# Nanobody substitutions against a FeoA-like domain

Our target was the ferrous iron transporter FeoA-like domain-containing protein from Lacticaseibacillus.

Target sequence: MSAMQALIDVRESGAYLLMSVGGSGALRRHLAEMGLVVGKKVTVVQPASKLSGMVIFFQGQRLAISDEIASLLVVRPFAMDADTPAIALADLPLRQAGLIRTIKGDPSLRHRLMDMGLTKGTLVKIHQIAPLGDPIELAVRGYKLSIRKQDAAHVLVTEVTSDGDT

Starting nanobody, numbered sequentially along the chain: QVQLVETGGGLVQPGGSLRLSCTASGFTFDERLMTWYRQAPGKQRELVAVINNDGDNINYTDSVRGRFTISRDNTKNMVYLQMNSLKPEDTAVYYCNVAGSRSWGQGTQVTVSS

Modelled complex:
């Protein structure tokens, strides 16, 4: 289930997708410099409790997160298990976002797609589709990336909805 | 001390609309995520909508997307929830809060019944 919650309220260890970041402009810029921005995967190692603060695993490191910081982050469970529906990136509708679950295909294809920044846990959005349906232009990590529809068919995503574009 | 006052609930028929208001104090309002939660009878409180400091990042739980609209007025320290196309399953006590706070207002009852 895609229940949103403040990070401070998370009670189960596991992977989460960062949906919202609050705080002052200065604090948000600091968090962004650390890579904590909307769309990133955060792994809760130790939920916050009365006896201890929250510990997350992020970008290869364990980080202790203060209750104040954890209260400023809204997350939802990262849908990576077999019970979560996945679709091919090629089938994701225009202007929809998806979180990359896995990349199929031979090792050469997978390596090339990963070098382009298409890795498990990366948020991608369909920005444009060329008039003939190919190539597909993606928004990824703040840049645009063109991909062949055939290649996009090998990228499985979990559909993610964001309503914050107003 | 965080203080939250919710108003605007009531009894409506399915398909009806309500606008909830929340007045907040006791924290730096324009630096915090504001949220709406709801608690239906026999269920845990669930986060329904969240709005960022400036209103440029908004998220809804799936069951209300397209029907509910969260907004805020930082000059009045208020957050709103416009609820359209209400369904019986929207029946709950609605609470606003700042994300992560454990201080709750009394909430406002929304009842959707034919």
């Amino acid at each position: 289930m895609s229940a949103m919650q403040a990070l401070i309220d998370v009670r189960e260890s596991g992977a989460y997708l960062l949906m919202s970041v609050g705080g002052s402009g200065a604090l948000r810029r600091h968090l962004a410099e650390m890579g904590l921005v909307v769309g990133k995967k955060v792994t809760v190692v130790q939920p916050a409790s009365k006896l201890s603060g929250m510990v997350i695993f992020f970008q290869g490191q364990r980080l202790a997160i203060s209750d104040e910081i954890a209260s400023l982050l809204v997350v939802r469970p990262f849908a990576m298990d077999a019970d979560t529906p996945a679709i091919a990136l090629a089938d994701l509708p225009l202007r929809q976002a998806g979180l990359i679950r896995t990349i199929k295909g031979d090792p050469s294809l997978r390596h090339r797609l990963m070098d382009m920044g298409l890795t498990k846990g990366t948020l991608v959005k369909i920005h444009q589709i060329a008039p003939l349906g190919d190539p597909i232009e993606l928004a990824v990590r703040g840049y645009k990336l063109s991909i062949r529809k055939q290649d996009a068919a090998h990228v499985l995503v979990t559909e993610v909805t964001s309503d914050g574009d107003t | 001390q965080v203080q939250l006052v919710e108003t605007g609930g009531g009894l409506v028929q399915p398909g009806g609309s309500l606008r909830l208001s929340c007045t907040a104090s006791g924290f730096t309002f324009d630096e915090r995520l504001m949220t709406w939660y709801r608690q239906a009878p026999g269920k845990q409180r669930e986060l329904v909508a969240v709005i960022n400091n400036d209103g440029d990042n908004i998220n809804y739980t799936d069951s209300v997307r397209g029907r509910f609209t969260i907004s805020r007025d930082n000059t009045k320290n208020m957050v709103y929830l416009q609820m359209n196309s209400l369904k019986p399953e929207d029946t709950a006590v609605y609470y606003c809060n700042v994300a992560g706070s454990r201080s709750w207002g009394q909430g406002t009852q929304v009842t959707v019944s034919s």

Every structure and every effect on binding here was computed, and none was measured.

## Leucine 33 to methionine

We began in the binder's CDR1, changing leucine 33 to methionine. The starting nanobody had no reliable placement on the target, so we could assign the leucine no partners.

In the prediction, this substitution appeared highly beneficial to binding, and the design became the current lead. Met33 lay against the target's Gly22 and Val74. Its flexible, unbranched chain may have suited that shallow surface.

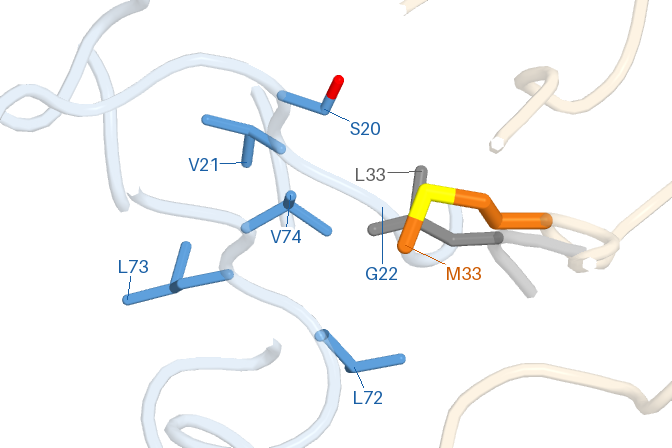
Leucine 33 to methionine near target Ser20, Gly22 and Val74, with the old side chain gray, the new one orange and target residues blue. Dashes in these pictures mark polar contacts in a single prediction; the discussion ignores those that don't recur across predictions.

## Asparagine 57 to aspartate

Next came asparagine 57 to aspartate, in CDR2. The asparagine had rested against the target's Ser20 and hydrogen-bonded to it.

As for this substitution, the binder ended up with weaker predicted binding, so we kept the lead. Asp57 only grazed target Met19, Ser20 and Val38. A carboxylate cannot donate hydrogen bonds as an amide can, which probably mattered beside this strand.

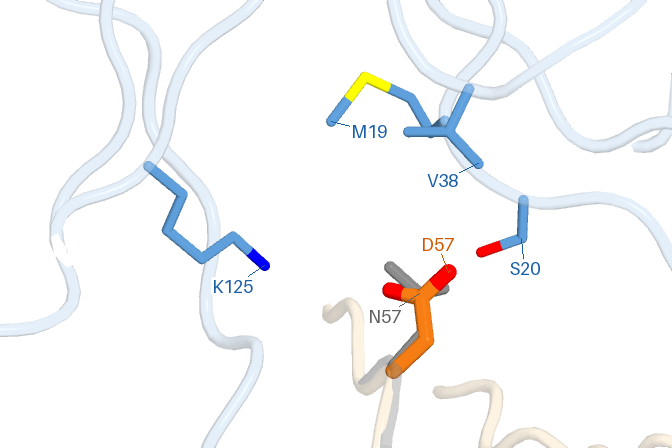
Asparagine 57 to aspartate near target Met19, Ser20 and Val38, with the old binder laid onto the new pose.

## Glutamate 31 to glutamine

Back in CDR1, we changed glutamate 31 to glutamine. The glutamate had just brushed the target's Gly23 and Ser24.

This greatly weakened predicted affinity relative to the current lead, and the binder could no longer be placed reliably. Since the two side chains have nearly the same shape, the negative charge was the likely loss.

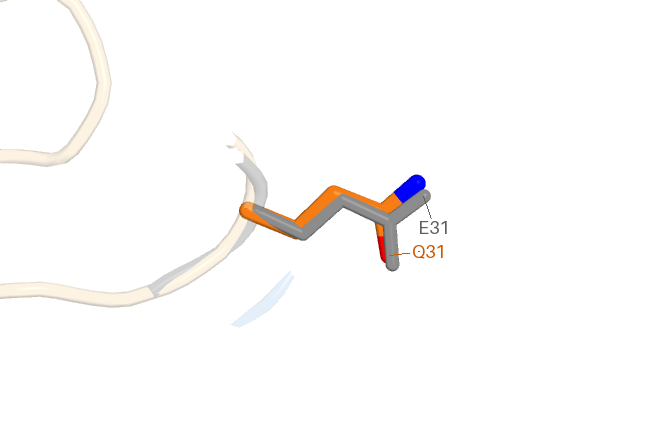
Glutamate 31 to glutamine, laid onto the earlier design's pose, with no target residue close enough to be drawn.

## Alanine 99 to valine

In CDR3, we tried alanine 99 to valine. The alanine had made faint contact with Ser71 and Leu72, in a target helix.

Modeling suggested that the binder lost much of the lead's affinity, and its position became uncertain. Valine branches right next to the backbone, which may have been awkward here.

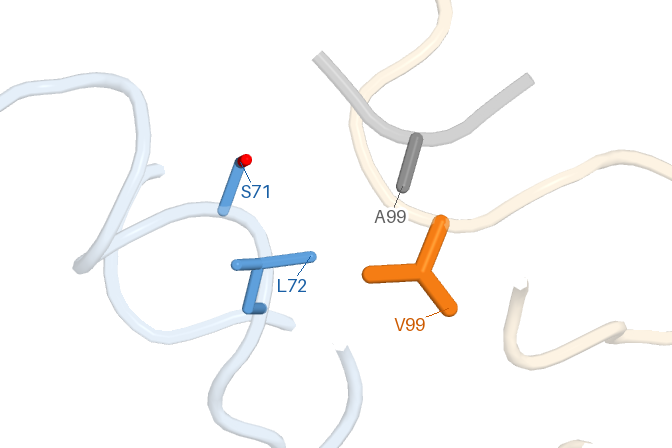
Alanine 99 to valine beside target Ser71 and Leu72.

## Glutamate 31 to leucine and asparagine 52 to tyrosine

This design combined glutamate 31 to leucine with asparagine 52 to tyrosine, in CDR2. Glu31 had skimmed target Gly23 and Ser24, while Asn52 had hydrogen-bonded to the backbone of target Val21.

Predicted binding was far worse than that of the current lead, with no dependable placement. A charge and a small polar group had gone together, so this design alone could not apportion the blame.

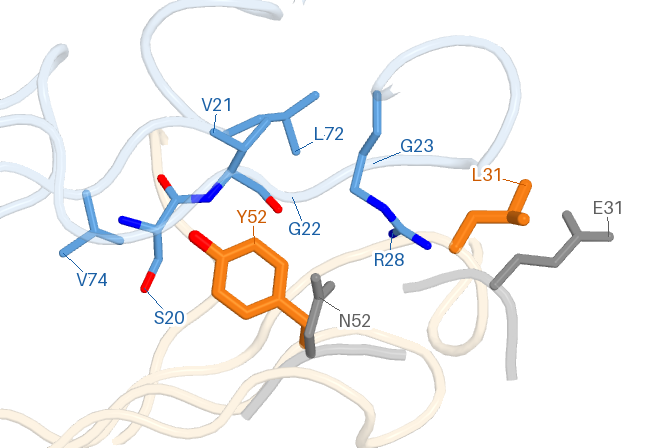
Asparagine 52 to tyrosine and glutamate 31 to leucine, with target Ser20 through Gly23 and Arg28.

## Glutamate 31 to aspartate

We then changed glutamate 31 to aspartate, shortening the side chain that had lightly met the target's Gly23 and Ser24.

The prediction was improved binding, and this design, carrying Met33 and Asp31, became the current lead. Asp31 sat against target Ser24 and hydrogen-bonded to the backbone of Gly25. The shorter chain probably held its carboxylate better against this target helix, while preserving the charge.

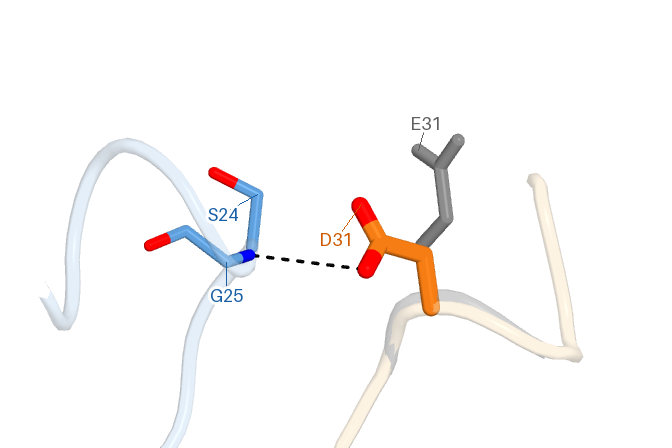
Glutamate 31 to aspartate beside target Ser24 and Gly25, with the old binder laid onto the new pose.

## Asparagine 57 to histidine

Now consider asparagine 57 to histidine. In the current lead, the asparagine lay against the target's Ser20, hydrogen-bonding to it and to the Met19 backbone.

The substitution appeared very detrimental to modeled binding, leaving no trustworthy arrangement of the complex. Histidine can form hydrogen bonds, but its ring presumably could not reproduce the small amide's geometry.

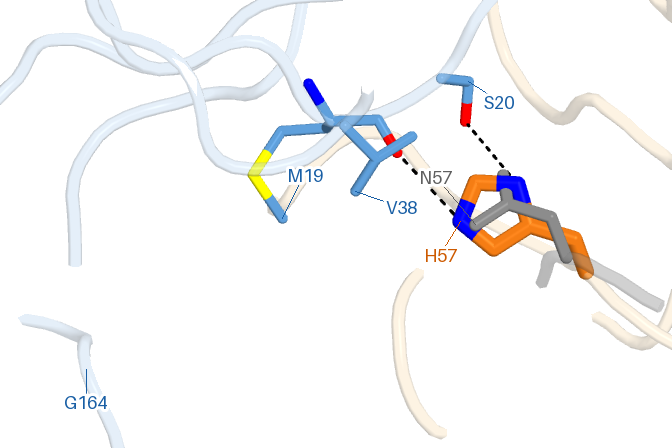
Asparagine 57 to histidine near target Met19, Ser20, Val38 and Gly164.

## Glycine 100 to valine

Returning to CDR3, we changed glycine 100 to valine. The glycine had been at the edge of contact with target Ser71 and Leu72.

Here the binder ended up far below the lead in predicted binding. Yet Val100 gained contact with target Ala6, and the binder's Val50 with target Met4. Those contacts did not explain the loss; perhaps the loop needed glycine's small size or backbone freedom.

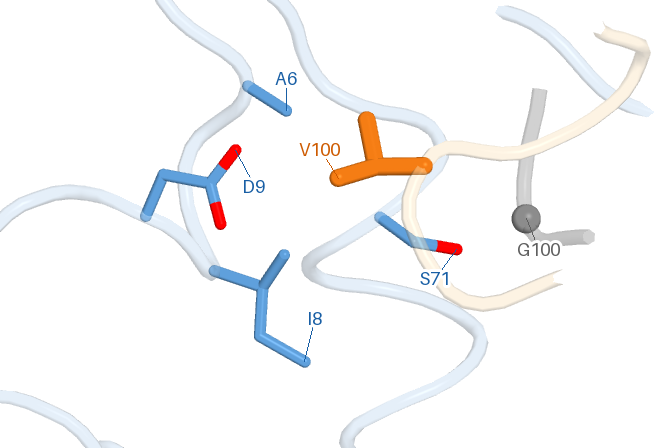
Glycine 100 to valine near target Ala6, Ile8, Asp9 and Ser71, with the old binder laid onto the new pose.

## Glycine 100 to arginine

We also tried glycine 100 to arginine, again replacing that slight contact with the target's Ser71 and Leu72.

This sharply weakened predicted affinity against the current lead, and no convincing placement emerged. Two very different side chains had now fared poorly, suggesting that giving up glycine was itself the problem.

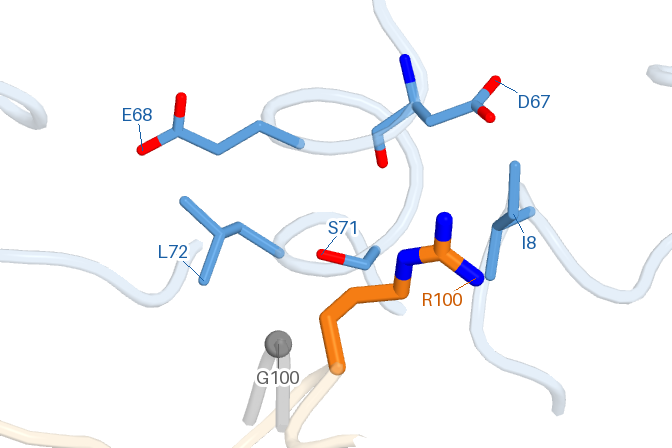
Glycine 100 to arginine, laid onto the earlier design's pose near target Asp67, Glu68, Ser71 and Leu72.

## Asparagine 52 to tyrosine

This time we made asparagine 52 to tyrosine alone. In the current lead, the asparagine only grazed target Val21, Gly22 and Arg28.

Modeling suggested a large loss of affinity. Tyr52 did lean on target Ser20 and hydrogen-bond to the Val21 backbone, but look at the cost elsewhere. The binder's Asp31 and Asn57 lost their bonds to the backbones of Gly25 and Met19, respectively, and its Met33 left Val74. The bulky ring probably pushed its neighbors out of position.

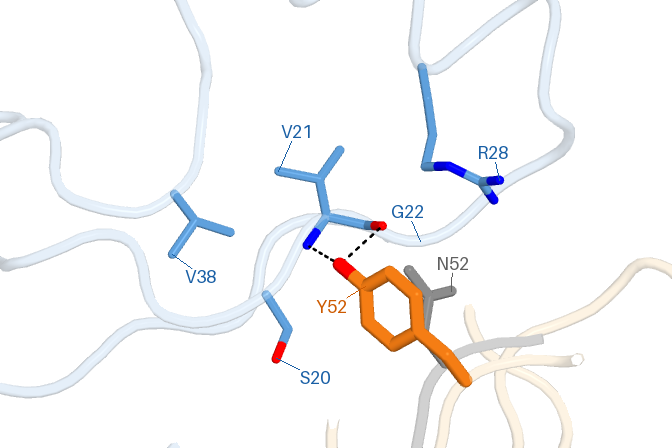
Asparagine 52 to tyrosine near target Ser20, Val21, Gly22 and Arg28.

## Aspartate 31 to leucine

Next was aspartate 31 to leucine. The aspartate had nestled against target Ser24 and hydrogen-bonded to the Gly25 backbone.

Computed binding was far worse than that of the current lead, and the binder's placement became doubtful. Leucine has a similar outline but neither charge nor a hydrogen-bonding group, so shape alone seemed insufficient.

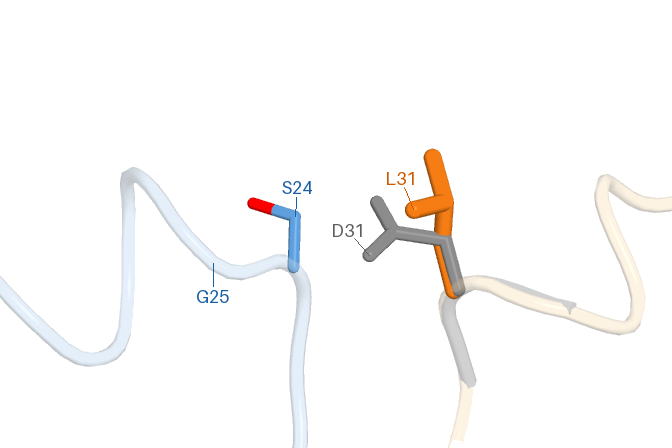
Aspartate 31 to leucine, laid onto the earlier design's pose beside target Ser24 and Gly25.

## Asparagine 59 to isoleucine

In CDR2, we changed asparagine 59 to isoleucine. The asparagine had rested on the target's Met19 and hydrogen-bonded to its backbone and to Ser20.

The prediction was severely impaired binding compared with the lead, without a settled position on the target. Isoleucine's side chain cannot form those bonds, and hydrophobic contact apparently could not compensate.

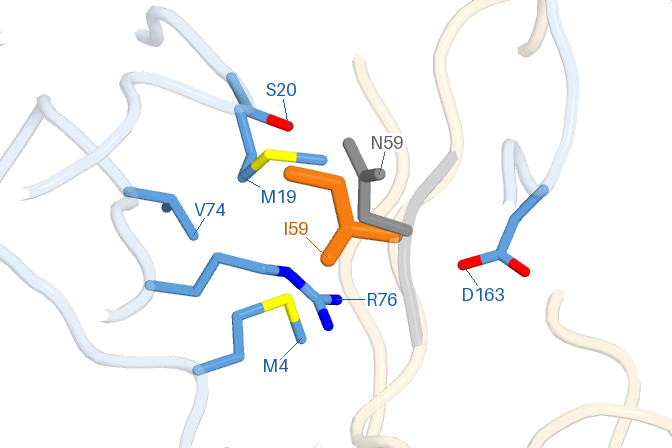
Asparagine 59 to isoleucine, laid onto the earlier design's pose near target Met4, Met19, Ser20 and Val74.

## Aspartate 31 to lysine

Changing aspartate 31 to lysine reversed the charge of the residue that met target Ser24 and bonded to the Gly25 backbone.

This appeared strongly detrimental to predicted binding, and the lead stood. Lys31 merely skimmed target Gly23 and Ser24, without the hydrogen bond. With the target's Arg28 nearby, a positive charge was probably unwelcome.

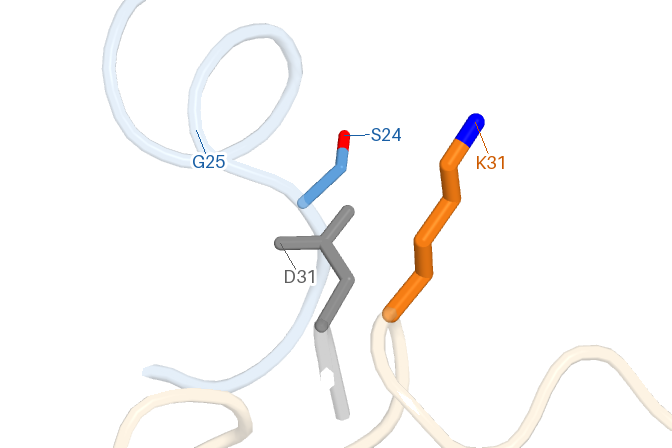
Aspartate 31 to lysine beside target Ser24 and Gly25.

## Asparagine 52 to leucine and glycine 100 to serine

We paired asparagine 52 to leucine with glycine 100 to serine. Both original residues had made only marginal contact, Asn52 with target Val21, Gly22 and Arg28, and Gly100 with target Ser71 and Leu72.

With this pair, the binder ended up far weaker than the lead in the prediction and could not be positioned with confidence. Both sites had already proved sensitive, so either substitution could have been responsible.

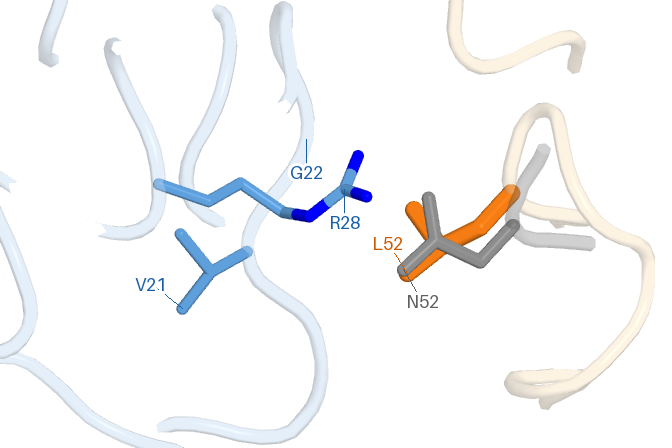
Asparagine 52 to leucine near target Val21, Gly22 and Arg28.

## Aspartate 56 to histidine and alanine 99 to leucine

Another design joined aspartate 56 to histidine, in CDR2, with alanine 99 to leucine. Asp56 had brushed the target's Asp165, and Ala99 its Ser71 and Leu72.

Together they improved predicted affinity, and both were carried into the new lead. Leu99 settled against target Leu72 and Val74, although the binder's Met33 gave up Val74. His56 only grazed target Gly164, Asp165 and Thr166. Leucine, branching farther out than valine, may have reached the hydrophobic patch more comfortably, while histidine may have relieved repulsion from Asp165. We could not credit either separately.

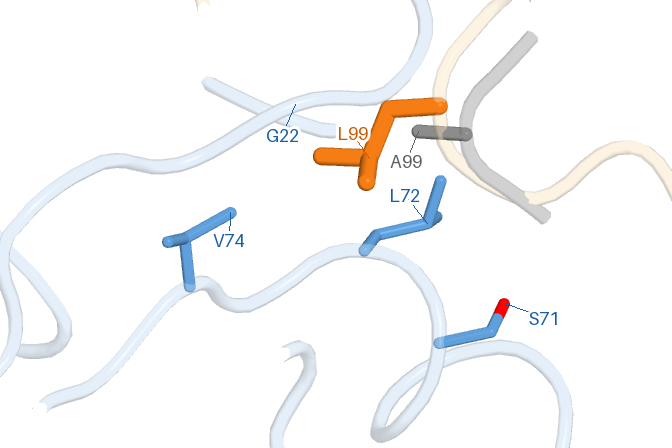
Alanine 99 to leucine near target Gly22, Ser71, Leu72 and Val74.

## Asparagine 53 to tryptophan

In CDR2, we changed asparagine 53 to tryptophan. The asparagine had lightly touched the target's Arg28.

Modeling suggested that the binder retained about the same affinity, so the current lead stayed. Trp53 lay against Arg28, as aromatic rings often do with arginine, but the added contact brought no evident benefit.

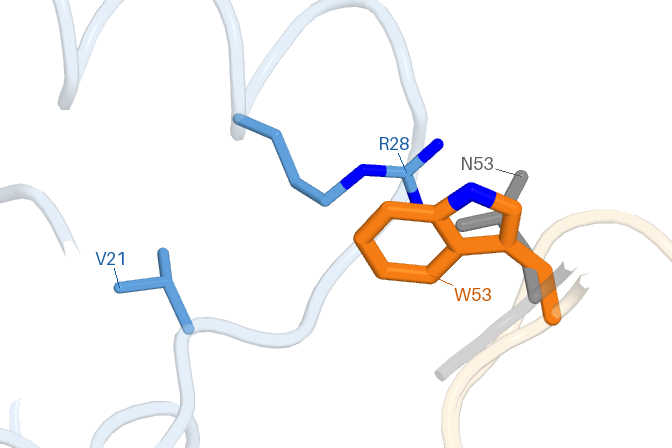
Asparagine 53 to tryptophan near target Val21 and Arg28.

## The resulting nanobody

The best design overall carried Asp31, Met33, His56 and Leu99. Its predicted binding was far better than the starting nanobody's, though confidence in the interface was only moderate.

Final sequence: QVQLVETGGGLVQPGGSLRLSCTASGFTFDDRMMTWYRQAPGKQRELVAVINNDGHNINYTDSVRGRFTISRDNTKNMVYLQMNSLKPEDTAVYYCNVLGSRSWGQGTQVTVSS

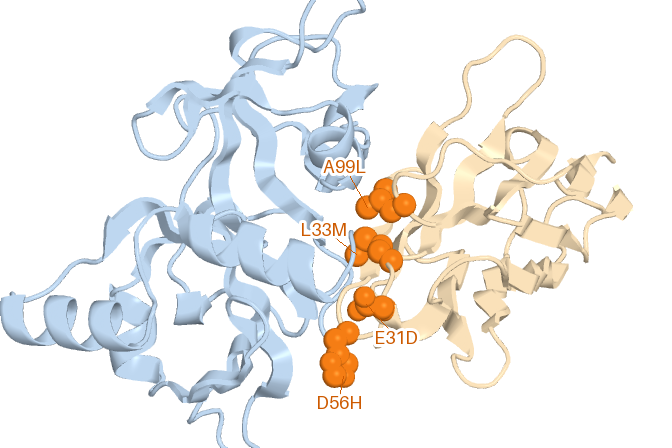
The final complex, with the target pale blue, the binder pale orange and side chains that differ from the start as orange spheres.

## What this target wants from a binder

The predictions favored a short acidic side chain at binder position 31, where aspartate finally met the target's Ser24, Gly25 backbone and Arg28, forming a salt bridge with the arginine. They favored small amides at 57 and 59, hydrogen-bonded to target Met19 and Ser20. Methionine suited position 33, over target Ser20 and Gly22, and leucine at 99, tested only alongside His56, covered target Leu72 and Val74.

Untested positions also carried the modeled interface. The binder's Arg32 met target Gly23, Val50 met Met4, and framework Leu47 met Met4, Gln5 and Val74. Binder Ile58 and Tyr60 made backbone hydrogen bonds to the target's tail, while framework Asp62 and Arg65 formed salt bridges with target Arg76 and Asp163, respectively.

The predictions argued against neutral or positive residues at binder position 31, tyrosine at 52, valine at 99, and replacing Asn57, Asn59 or Gly100. Above all, they favored preserving the existing hydrogen bonds, since new contacts alone did not ensure a better design.